The target is a bacterial cupin domain-containing protein.

Target sequence: MTLPEHPTFTGRVSARALRVADGDSRLVAYEVTFAAEARTHWHTHPHGQLLLVTAGVARVQLEGAPVAELGPGDSLWIPPAARHWHGAAPAGPMTHIAMQEAAADGATVTWSEPVSDTTYHHDERSTPSKGSP

Starting minibinder: SALEIAANATDEPRLLGQDSNGYLYLVRRDGDDYIFERAEPLDEDDLSDYDPLIEVTFPDTITNTLERFLRFLQQQ

A model of the two together, with the target as the first chain:
Amino acid sequence: MTLPEHPTFTGRVSARALRVADGDSRLVAYEVTFAAEARTHWHTHPHGQLLLVTAGVARVQLEGAPVAELGPGDSLWIPPAARHWHGAAPAGPMTHIAMQEAAADGATVTWSEPVSDTTYHHDERSTPSKGSP
Amino acid sequence: SALEIAANATDEPRLLGQDSNGYLYLVRRDGDDYIFERAEPLDEDDLSDYDPLIEVTFPDTITNTLERFLRFLQQQ
Repeated sequence: MTLPEHPTFTGRVSARALRVADGDSRLVAYEVTFAAEARTHWHTHPHGQLLLVTAGVARVQLEGAPVAELGPGDSLWIPPAARHWHGAAPAGPMTHIAMQEAAADGATVTWSEPVSDTTYHHDERSTPSKGSP
Repeated sequence: SALEIAANATDEPRLLGQDSNGYLYLVRRDGDDYIFERAEPLDEDDLSDYDPLIEVTFPDTITNTLERFLRFLQQQ
């Protein structure tokens, strides 16, 4: 077993597995709760990701687009290979179901750099110069 | 082995390892659920004192919970 070398989230996150990929299906689903302002790093999914918010308010950003907020009952499709992040808005915790398809080799995600406080709090259209380390 | 520790997890957290940045990786049971934690140590001299920043729960309601948990750990 190879342990990860660095975190893939900022802040406190708890998750509950709903489905883990196996020989019968590549469907992966987790119910994930973020503390206020907690969020993923930037990342991609080889076959995309569907998010469904069930509680609280999410902040989500696809690279090159403005930060968006989603409330309970809202869903968002994130296309394959799109760099993005998601997490809880400042007001409180957020829970969403994250659903994705594992690739044939088992890969579900490629993690990248953390999301800075500046990027997280930006409510205008994102520009590439602000998201690049 | 880390997989044997996880397969025999109890309600008492068991350390799987510590990465080069100091994060602790632990497993434990909560009833029939398996829980993975990634944590900061709160005391550099006492690794049993920690703050579990990330928790992932594998509940007994998913099919083959132990197998799923072990596969998850192999991918970390």

All structures and outcomes here are computed: each verdict comes from a prediction, not an experiment.

## Mutant 1: the first helix

Once L3->E is in place, the binder is predicted to bind the target much more loosely. Binder L3, in helix 1, has no steady contact with the target, yet with glutamate there the complex cannot be modelled reliably. The contacts do not explain this. The starting design remains the incumbent.

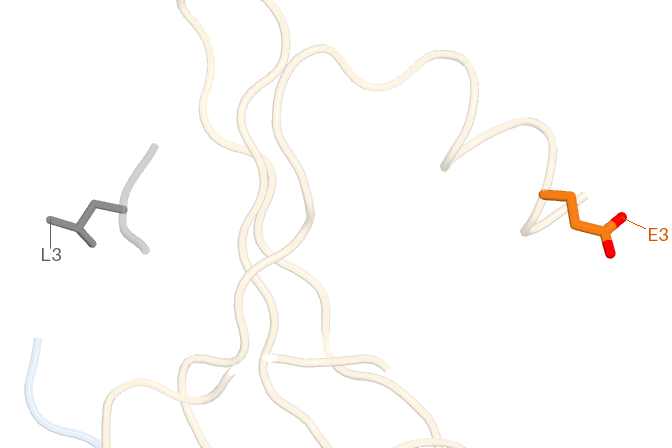
L3->E overlaid on the earlier pose, with no target residue near enough to draw; close-ups show old side chains in gray, new ones in orange and target residues in blue. In every panel, a dashed line is a polar contact in that particular model; the text counts only contacts that most of the models share.

## Mutant 2: late in the second helix

For L73->T, the computed effect on binding is strongly unfavorable. Binder L73 rests against target M1, whereas the mutant finds no dependable placement. Threonine is smaller, more polar and less comfortable in a helix, so the cost may lie in hydrophobic contact or in the stability of helix 2.

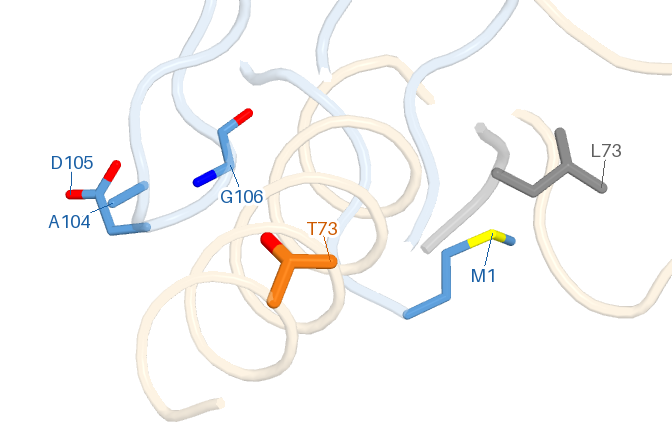
L73->T overlaid on the earlier pose, with target M1, A104, D105 and G106.

## Mutant 3: the middle of strand 4

Computationally, the binder carrying V56->I binds comparably to the incumbent. Both side chains lie against target A15 and Y30. Valine and isoleucine are hydrophobic, beta-branched and well suited to strands, and the extra carbon appears to fit without adding anything useful. The incumbent keeps V56.

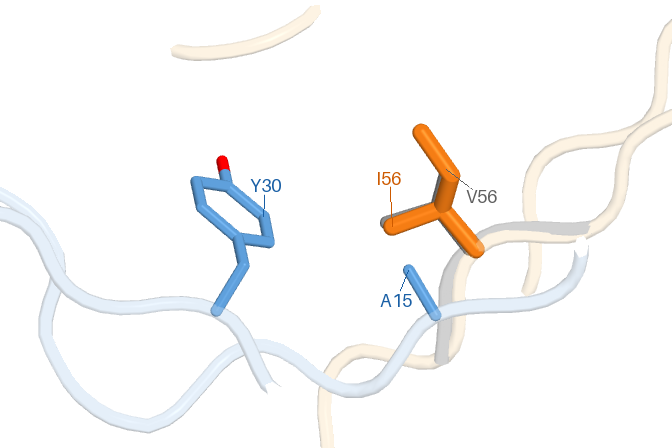
V56->I with target A15 and Y30.

## Mutant 4: strands 3 and 4

With the incumbent as the baseline, R38->L + I54->A + T57->K sharply lowers predicted affinity. Binder R38 leans on target P7, I54 covers target F9 and V13, and T57 touches target R16 while its backbone hydrogen-bonds to A15 and A17. The mutant has no reliable pose. Alanine would leave a hydrophobic patch uncovered, and lysine would put positive charge near R16, but neither can be singled out.

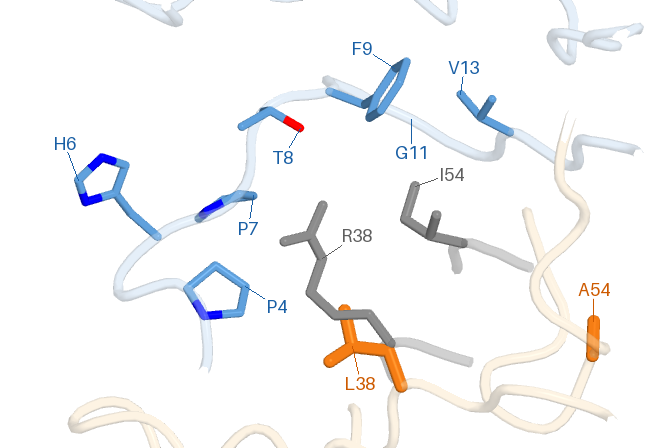
R38->L and I54->A overlaid on the earlier pose, with target P7, F9 and V13.

## Mutant 5: a basic side chain

Introducing R68->K into the binder greatly raises its predicted affinity. Binder R68, in helix 2, touches target V20 and forms a salt bridge with D22, but also sits close to the positive target R19. Lysine keeps only the V20 contact.

The pose shifts as well. Binder D19 now meets target L3, and binder L66 and L70 take over from L73 against target M1. Relief of charge repulsion and better seating of the target's N-terminus plausibly outweigh the lost salt bridge. This mutant becomes the incumbent.

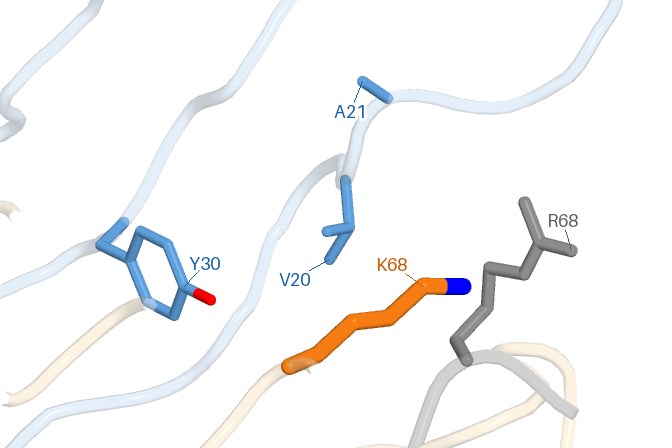
R68->K, with the old binder overlaid on the new pose, beside target V20, A21 and Y30.

## Mutant 6: strand, loop and terminus

Benchmarked against the incumbent, R38->K + I62->V + Q76->E ranks far lower for predicted binding. Binder R38 contacts target P7, and loop residue I62 contacts target A17 and V20. Terminal Q76 lies against target F9 and W111, with a backbone hydrogen bond to H43. The mutations look conservative, yet no trustworthy complex emerges. A charge among aromatic rings or a shorter side chain at 62 could each be costly.

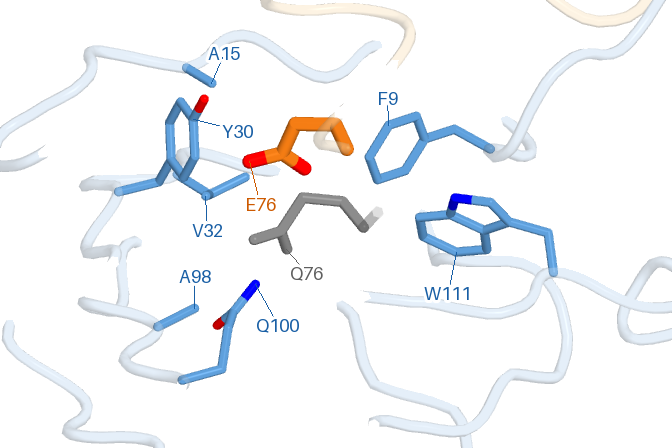
Q76->E with target F9, Y30 and W111.

## Mutant 7: both helices

With A2->F + A6->L + L73->V in place, the modelled binder holds the target far more loosely. Binder A2 touches target M1, while A6 has no steady partner. L73 now meets target P4 and makes a backbone hydrogen bond to T8. The mutant's placement is uncertain. As in mutant 2, a beta-branched residue at 73 may unsettle the helix, although the added bulk in helix 1 is also suspect.

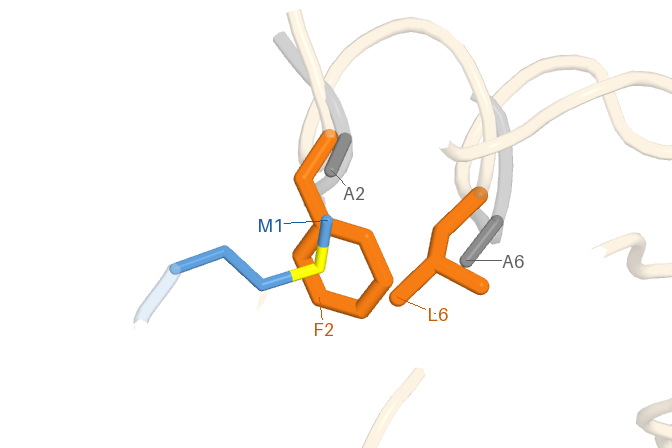
A2->F and A6->L overlaid on the earlier pose, with target M1.

## Mutant 8: an aromatic and two leucines

The computed call on Y23->F + L53->E + L66->M is strongly unfavorable. Binder Y23 only grazes target P7, and L66 contacts target M1. L53 lies along target R12 and pairs through its backbone with V13. Glutamate might seem a natural partner for R12, but the mutant fails to dock convincingly. Leucine's contact with the arginine's hydrocarbon stem may matter more than charge, though this combination cannot establish that.

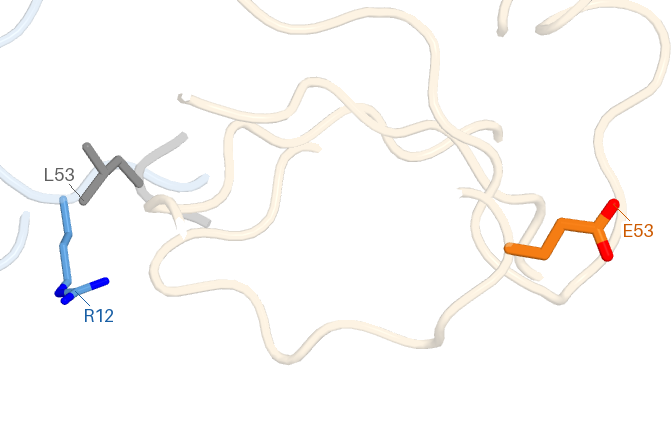
L53->E overlaid on the earlier pose, with target R12.

## Mutant 9: consecutive strand positions

In the prediction, the binder carrying L53->Y + I54->L + E55->K binds much less well than the incumbent. Binder positions 53 and 55 keep their backbone hydrogen bonds to the target strand, and L54 still covers target F9 and V13. However, Y53 gives up leucine's contact with target R12, and binder L73 loses its bond to target T8. Lysine also adds positive charge near an arginine-bearing strand. Intact backbone pairing is apparently not enough.

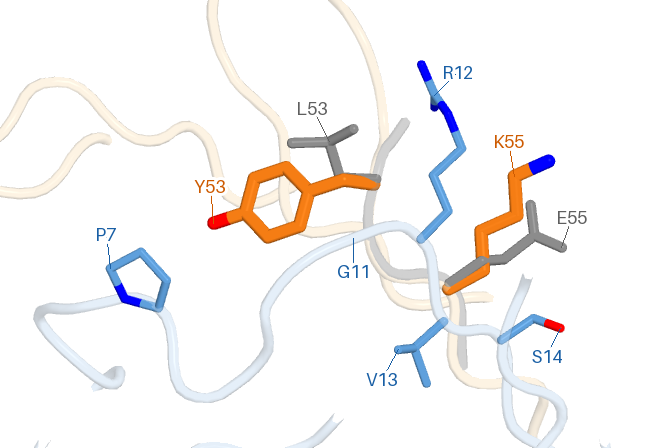
E55->K and L53->Y with target R12, V13 and S14.

## Mutant 10: three polar positions

Relative to the incumbent, D51->E + R71->N + Q76->F cuts predicted affinity steeply. The salt bridge from binder D51 to target R12 fades to a glancing contact, and position 71 loses its faint touch on target G106. F76 reaches target F9, Y30, A98, Q100 and W111, but the backbone bond to H43 disappears. Binder L53 also leaves target R12, and binder I62 leaves target A17. The broader contact at the terminus does not appear to repay these losses.

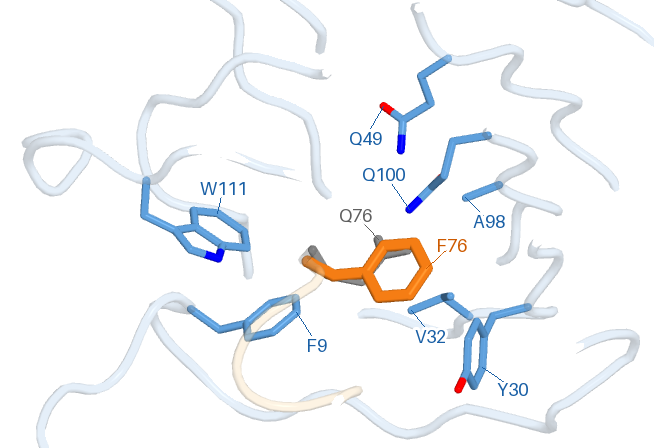
Q76->F with target F9, Y30, A98, Q100 and W111.

## Mutant 11: tyrosines

Introducing A2->Y + T57->Y + L66->Y greatly lowers the binder's expected affinity. Binder A2 and L66 both touch target M1, while T57 pairs with the target strand beside R16. With the tyrosines, no credible pose is found. Large rings may crowd M1 or disturb the end of the strand pairing, but their effects cannot be separated.

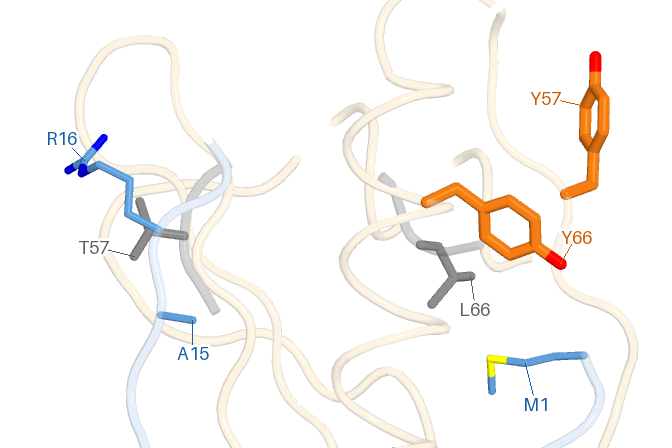
T57->Y and L66->Y overlaid on the earlier pose, with target M1, A15 and R16.

## Mutant 12: acidic residues

Set against the incumbent, D19->T + D51->G + E55->V ranks much lower for computed binding. Binder D19 contacts target L3, D51 forms the salt bridge to target R12, and E55 makes backbone bonds to target V13 and A15. The mutant cannot be placed with confidence. Glycine cannot form that salt bridge and may loosen strand 4, while the combined loss of negative charge could weaken attraction to the target's arginines.

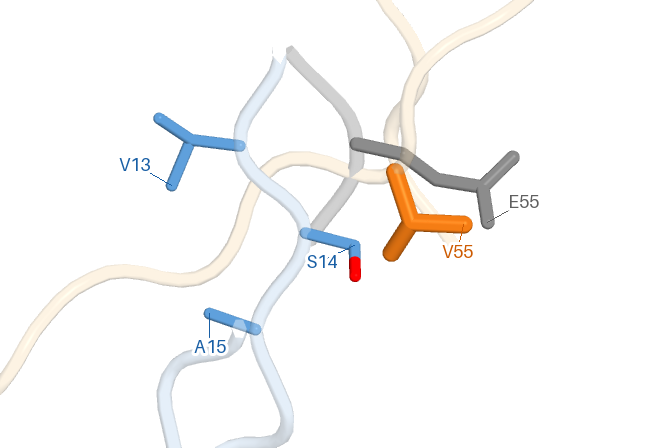
E55->V overlaid on the earlier pose, with target V13, S14 and A15.

## Mutant 13: the periphery

Once L3->E + N64->G + R71->D is made, the binder is predicted to bind more tightly. Binder E3 just brushes target M1, loop position 64 has no steady partner before or after, and position 71 loses its marginal contact with target G106. Elsewhere, binder L70 gains target L3 and binder Q75 forms a backbone hydrogen bond to target Q100, while binder L73 leaves target P4.

The benefit therefore seems indirect, perhaps a small reseating of helix 2. No single mutation earns the credit, and L3->E, harmful alone in the starting design, evidently depends on context. All three are carried into the new incumbent.

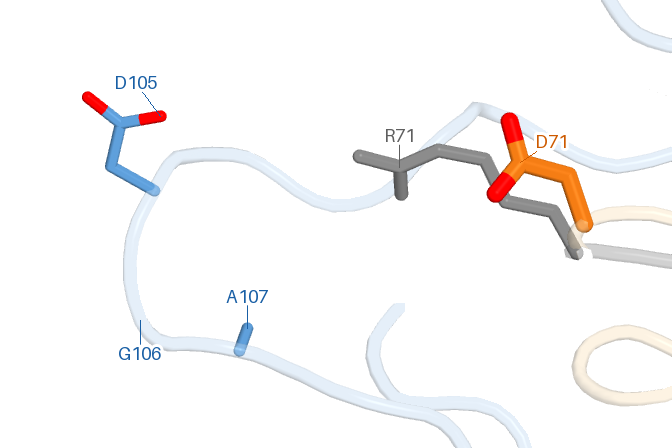
R71->D with target D105, G106 and A107.

## Mutant 14: strand 4 again

For V56->N, the predicted effect on binding is heavily unfavorable. Binder V56 sits against target A15 and Y30, and asparagine leaves the complex without a dependable pose. Isoleucine is tolerated here in mutant 3, so the position probably needs a hydrophobic, strand-favoring side chain. A buried amide would shed water with few hydrogen-bond partners to compensate.

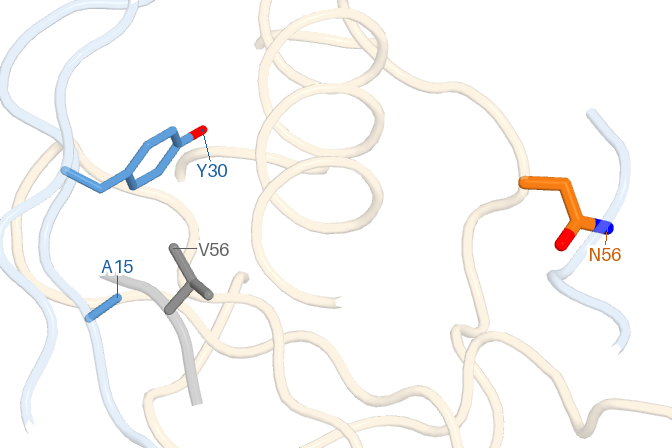
V56->N overlaid on the earlier pose, with target A15 and Y30.

## Mutant 15: strand 1 and helix 2

Computationally, the binder carrying Q18->K + F72->M + L73->Y binds far worse than the incumbent. Binder Q18 skims target L3, F72 nestles among target F9, A15 and Y30, and L73 makes its backbone bond to target T8. The mutant's docking is unreliable. Flexible methionine may be a poor substitute for a ring between aromatic neighbors, though replacing L73 is already costly by itself in mutant 2.

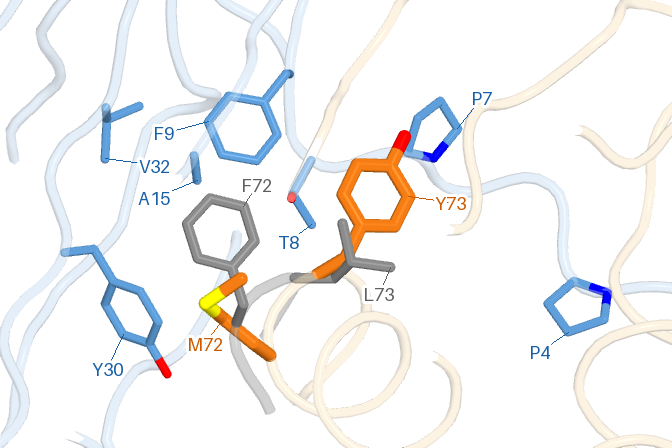
F72->M and L73->Y with target T8, F9, A15 and Y30.

## Mutant 16: hydrophobic substitutions

Taking the incumbent as the baseline, E55->Y + E67->W + Q76->L lowers modelled affinity by a wide margin. Binder Y55 keeps its backbone bonds and adds contact with target S14, while position 67 has no steady contact either way. L76 retains target F9 and reaches V32, but lacks glutamine's hydrogen bond to target Q49.

The pose shifts, breaking the salt bridge from binder D33 to target R16, the contact of binder I54 with target V13, and the backbone bond from binder Q74 to target W111. The new hydrophobic contacts seem a poor trade for these.

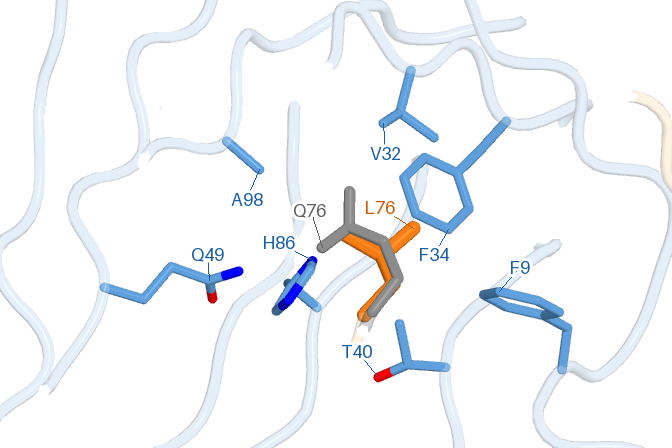
Q76->L with target F9, V32 and Q49.

## Mutant 17: a shorter acid

Introducing E67->D severely reduces the binder's predicted affinity. Binder E67 has no steady contact with the target, yet the mutant yields no convincing complex, so the contacts offer no explanation. Aspartate is less favorable in helices and might destabilize helix 2, whose neighboring residues L66 and K68 do meet the target.

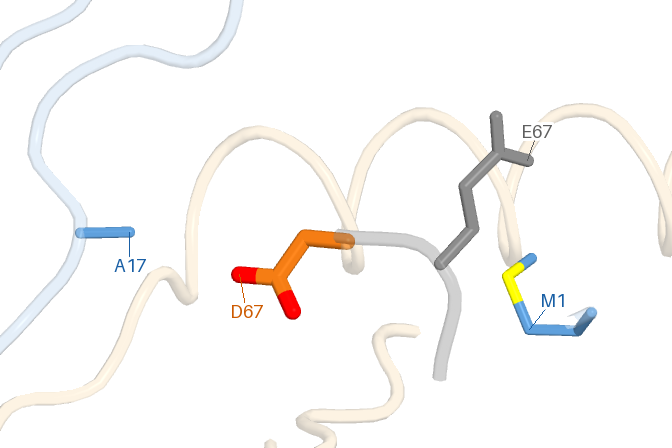
E67->D overlaid on the earlier pose, with target M1 and A17.

## Mutant 18: strand 4 and its following loop

Benchmarked against the incumbent, I54->Y + P59->F + I62->E ranks far lower for predicted binding. Binder Y54 still covers target F9 and V13, but F59 only grazes target A17, where proline sat firmly. E62 loses isoleucine's contacts with target A17 and V20, plausibly because a carboxylate suits that nonpolar patch poorly. The salt bridge from binder D33 to target R16 also goes, as does the contact of binder L70 with target L3. The incumbent stands.

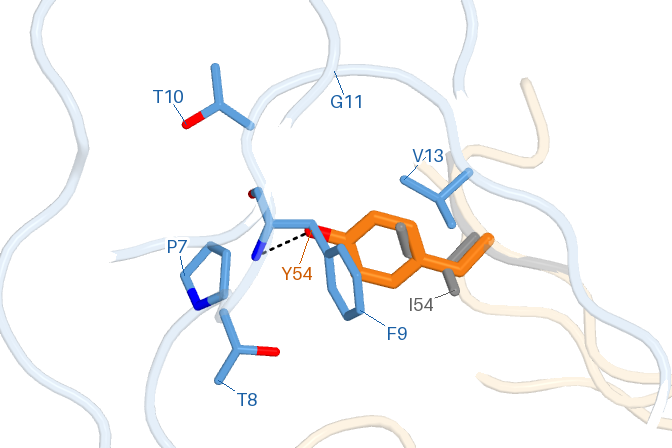
I54->Y with target F9 and V13.

## What the predictions favor

The best design overall is mutant 13, which carries L3->E + N64->G + R68->K + R71->D. It has a confidently modelled interface and is predicted to bind far better than the start.

Final sequence: SAEEIAANATDEPRLLGQDSNGYLYLVRRDGDDYIFERAEPLDEDDLSDYDPLIEVTFPDTITGTLEKFLDFLQQQ

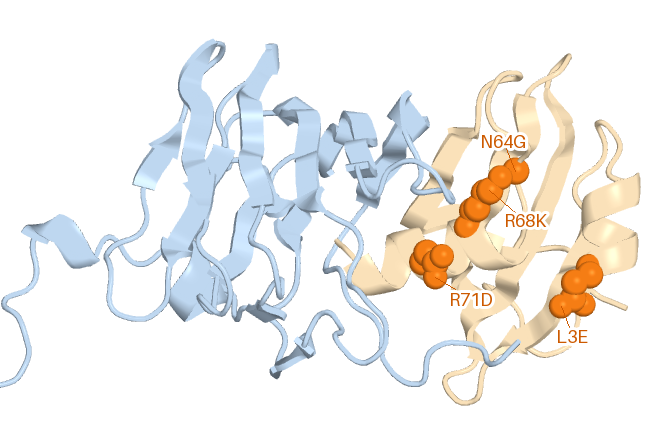
The final complex, with the target in pale blue, the binder in pale orange and side chains that differ from the start as orange spheres.

The predictions favor a binder that extends the target's sheet, with the backbone of binder L53, E55 and T57 pairing with target V13, A15 and A17. Hydrophobic side chains flank this pairing: binder I54, V56, F58 and F72 cover target F9, V13, A15 and Y30, while binder P59 and I62 cover target A17 and V20. Position 56 accepts valine or isoleucine, but not asparagine.

Charge works at the edges. Binder D51 and D33 form salt bridges with target R12 and R16, and lysine is strongly preferred to arginine at binder 68, beside target V20. The target's N-terminal stretch rests on binder Y23, Y25, L66 and L70. Binder residues 73 to 76 add hydrogen bonds, with glutamine at 76 reaching target Q49.

The predictions argue against threonine at binder 73 and aspartate at 67, both weaker helix formers. More tentatively, since the evidence comes from combined mutations, they disfavor charging the nonpolar contacts, removing acids near the target's arginines, and trading polar contacts for extra bulk.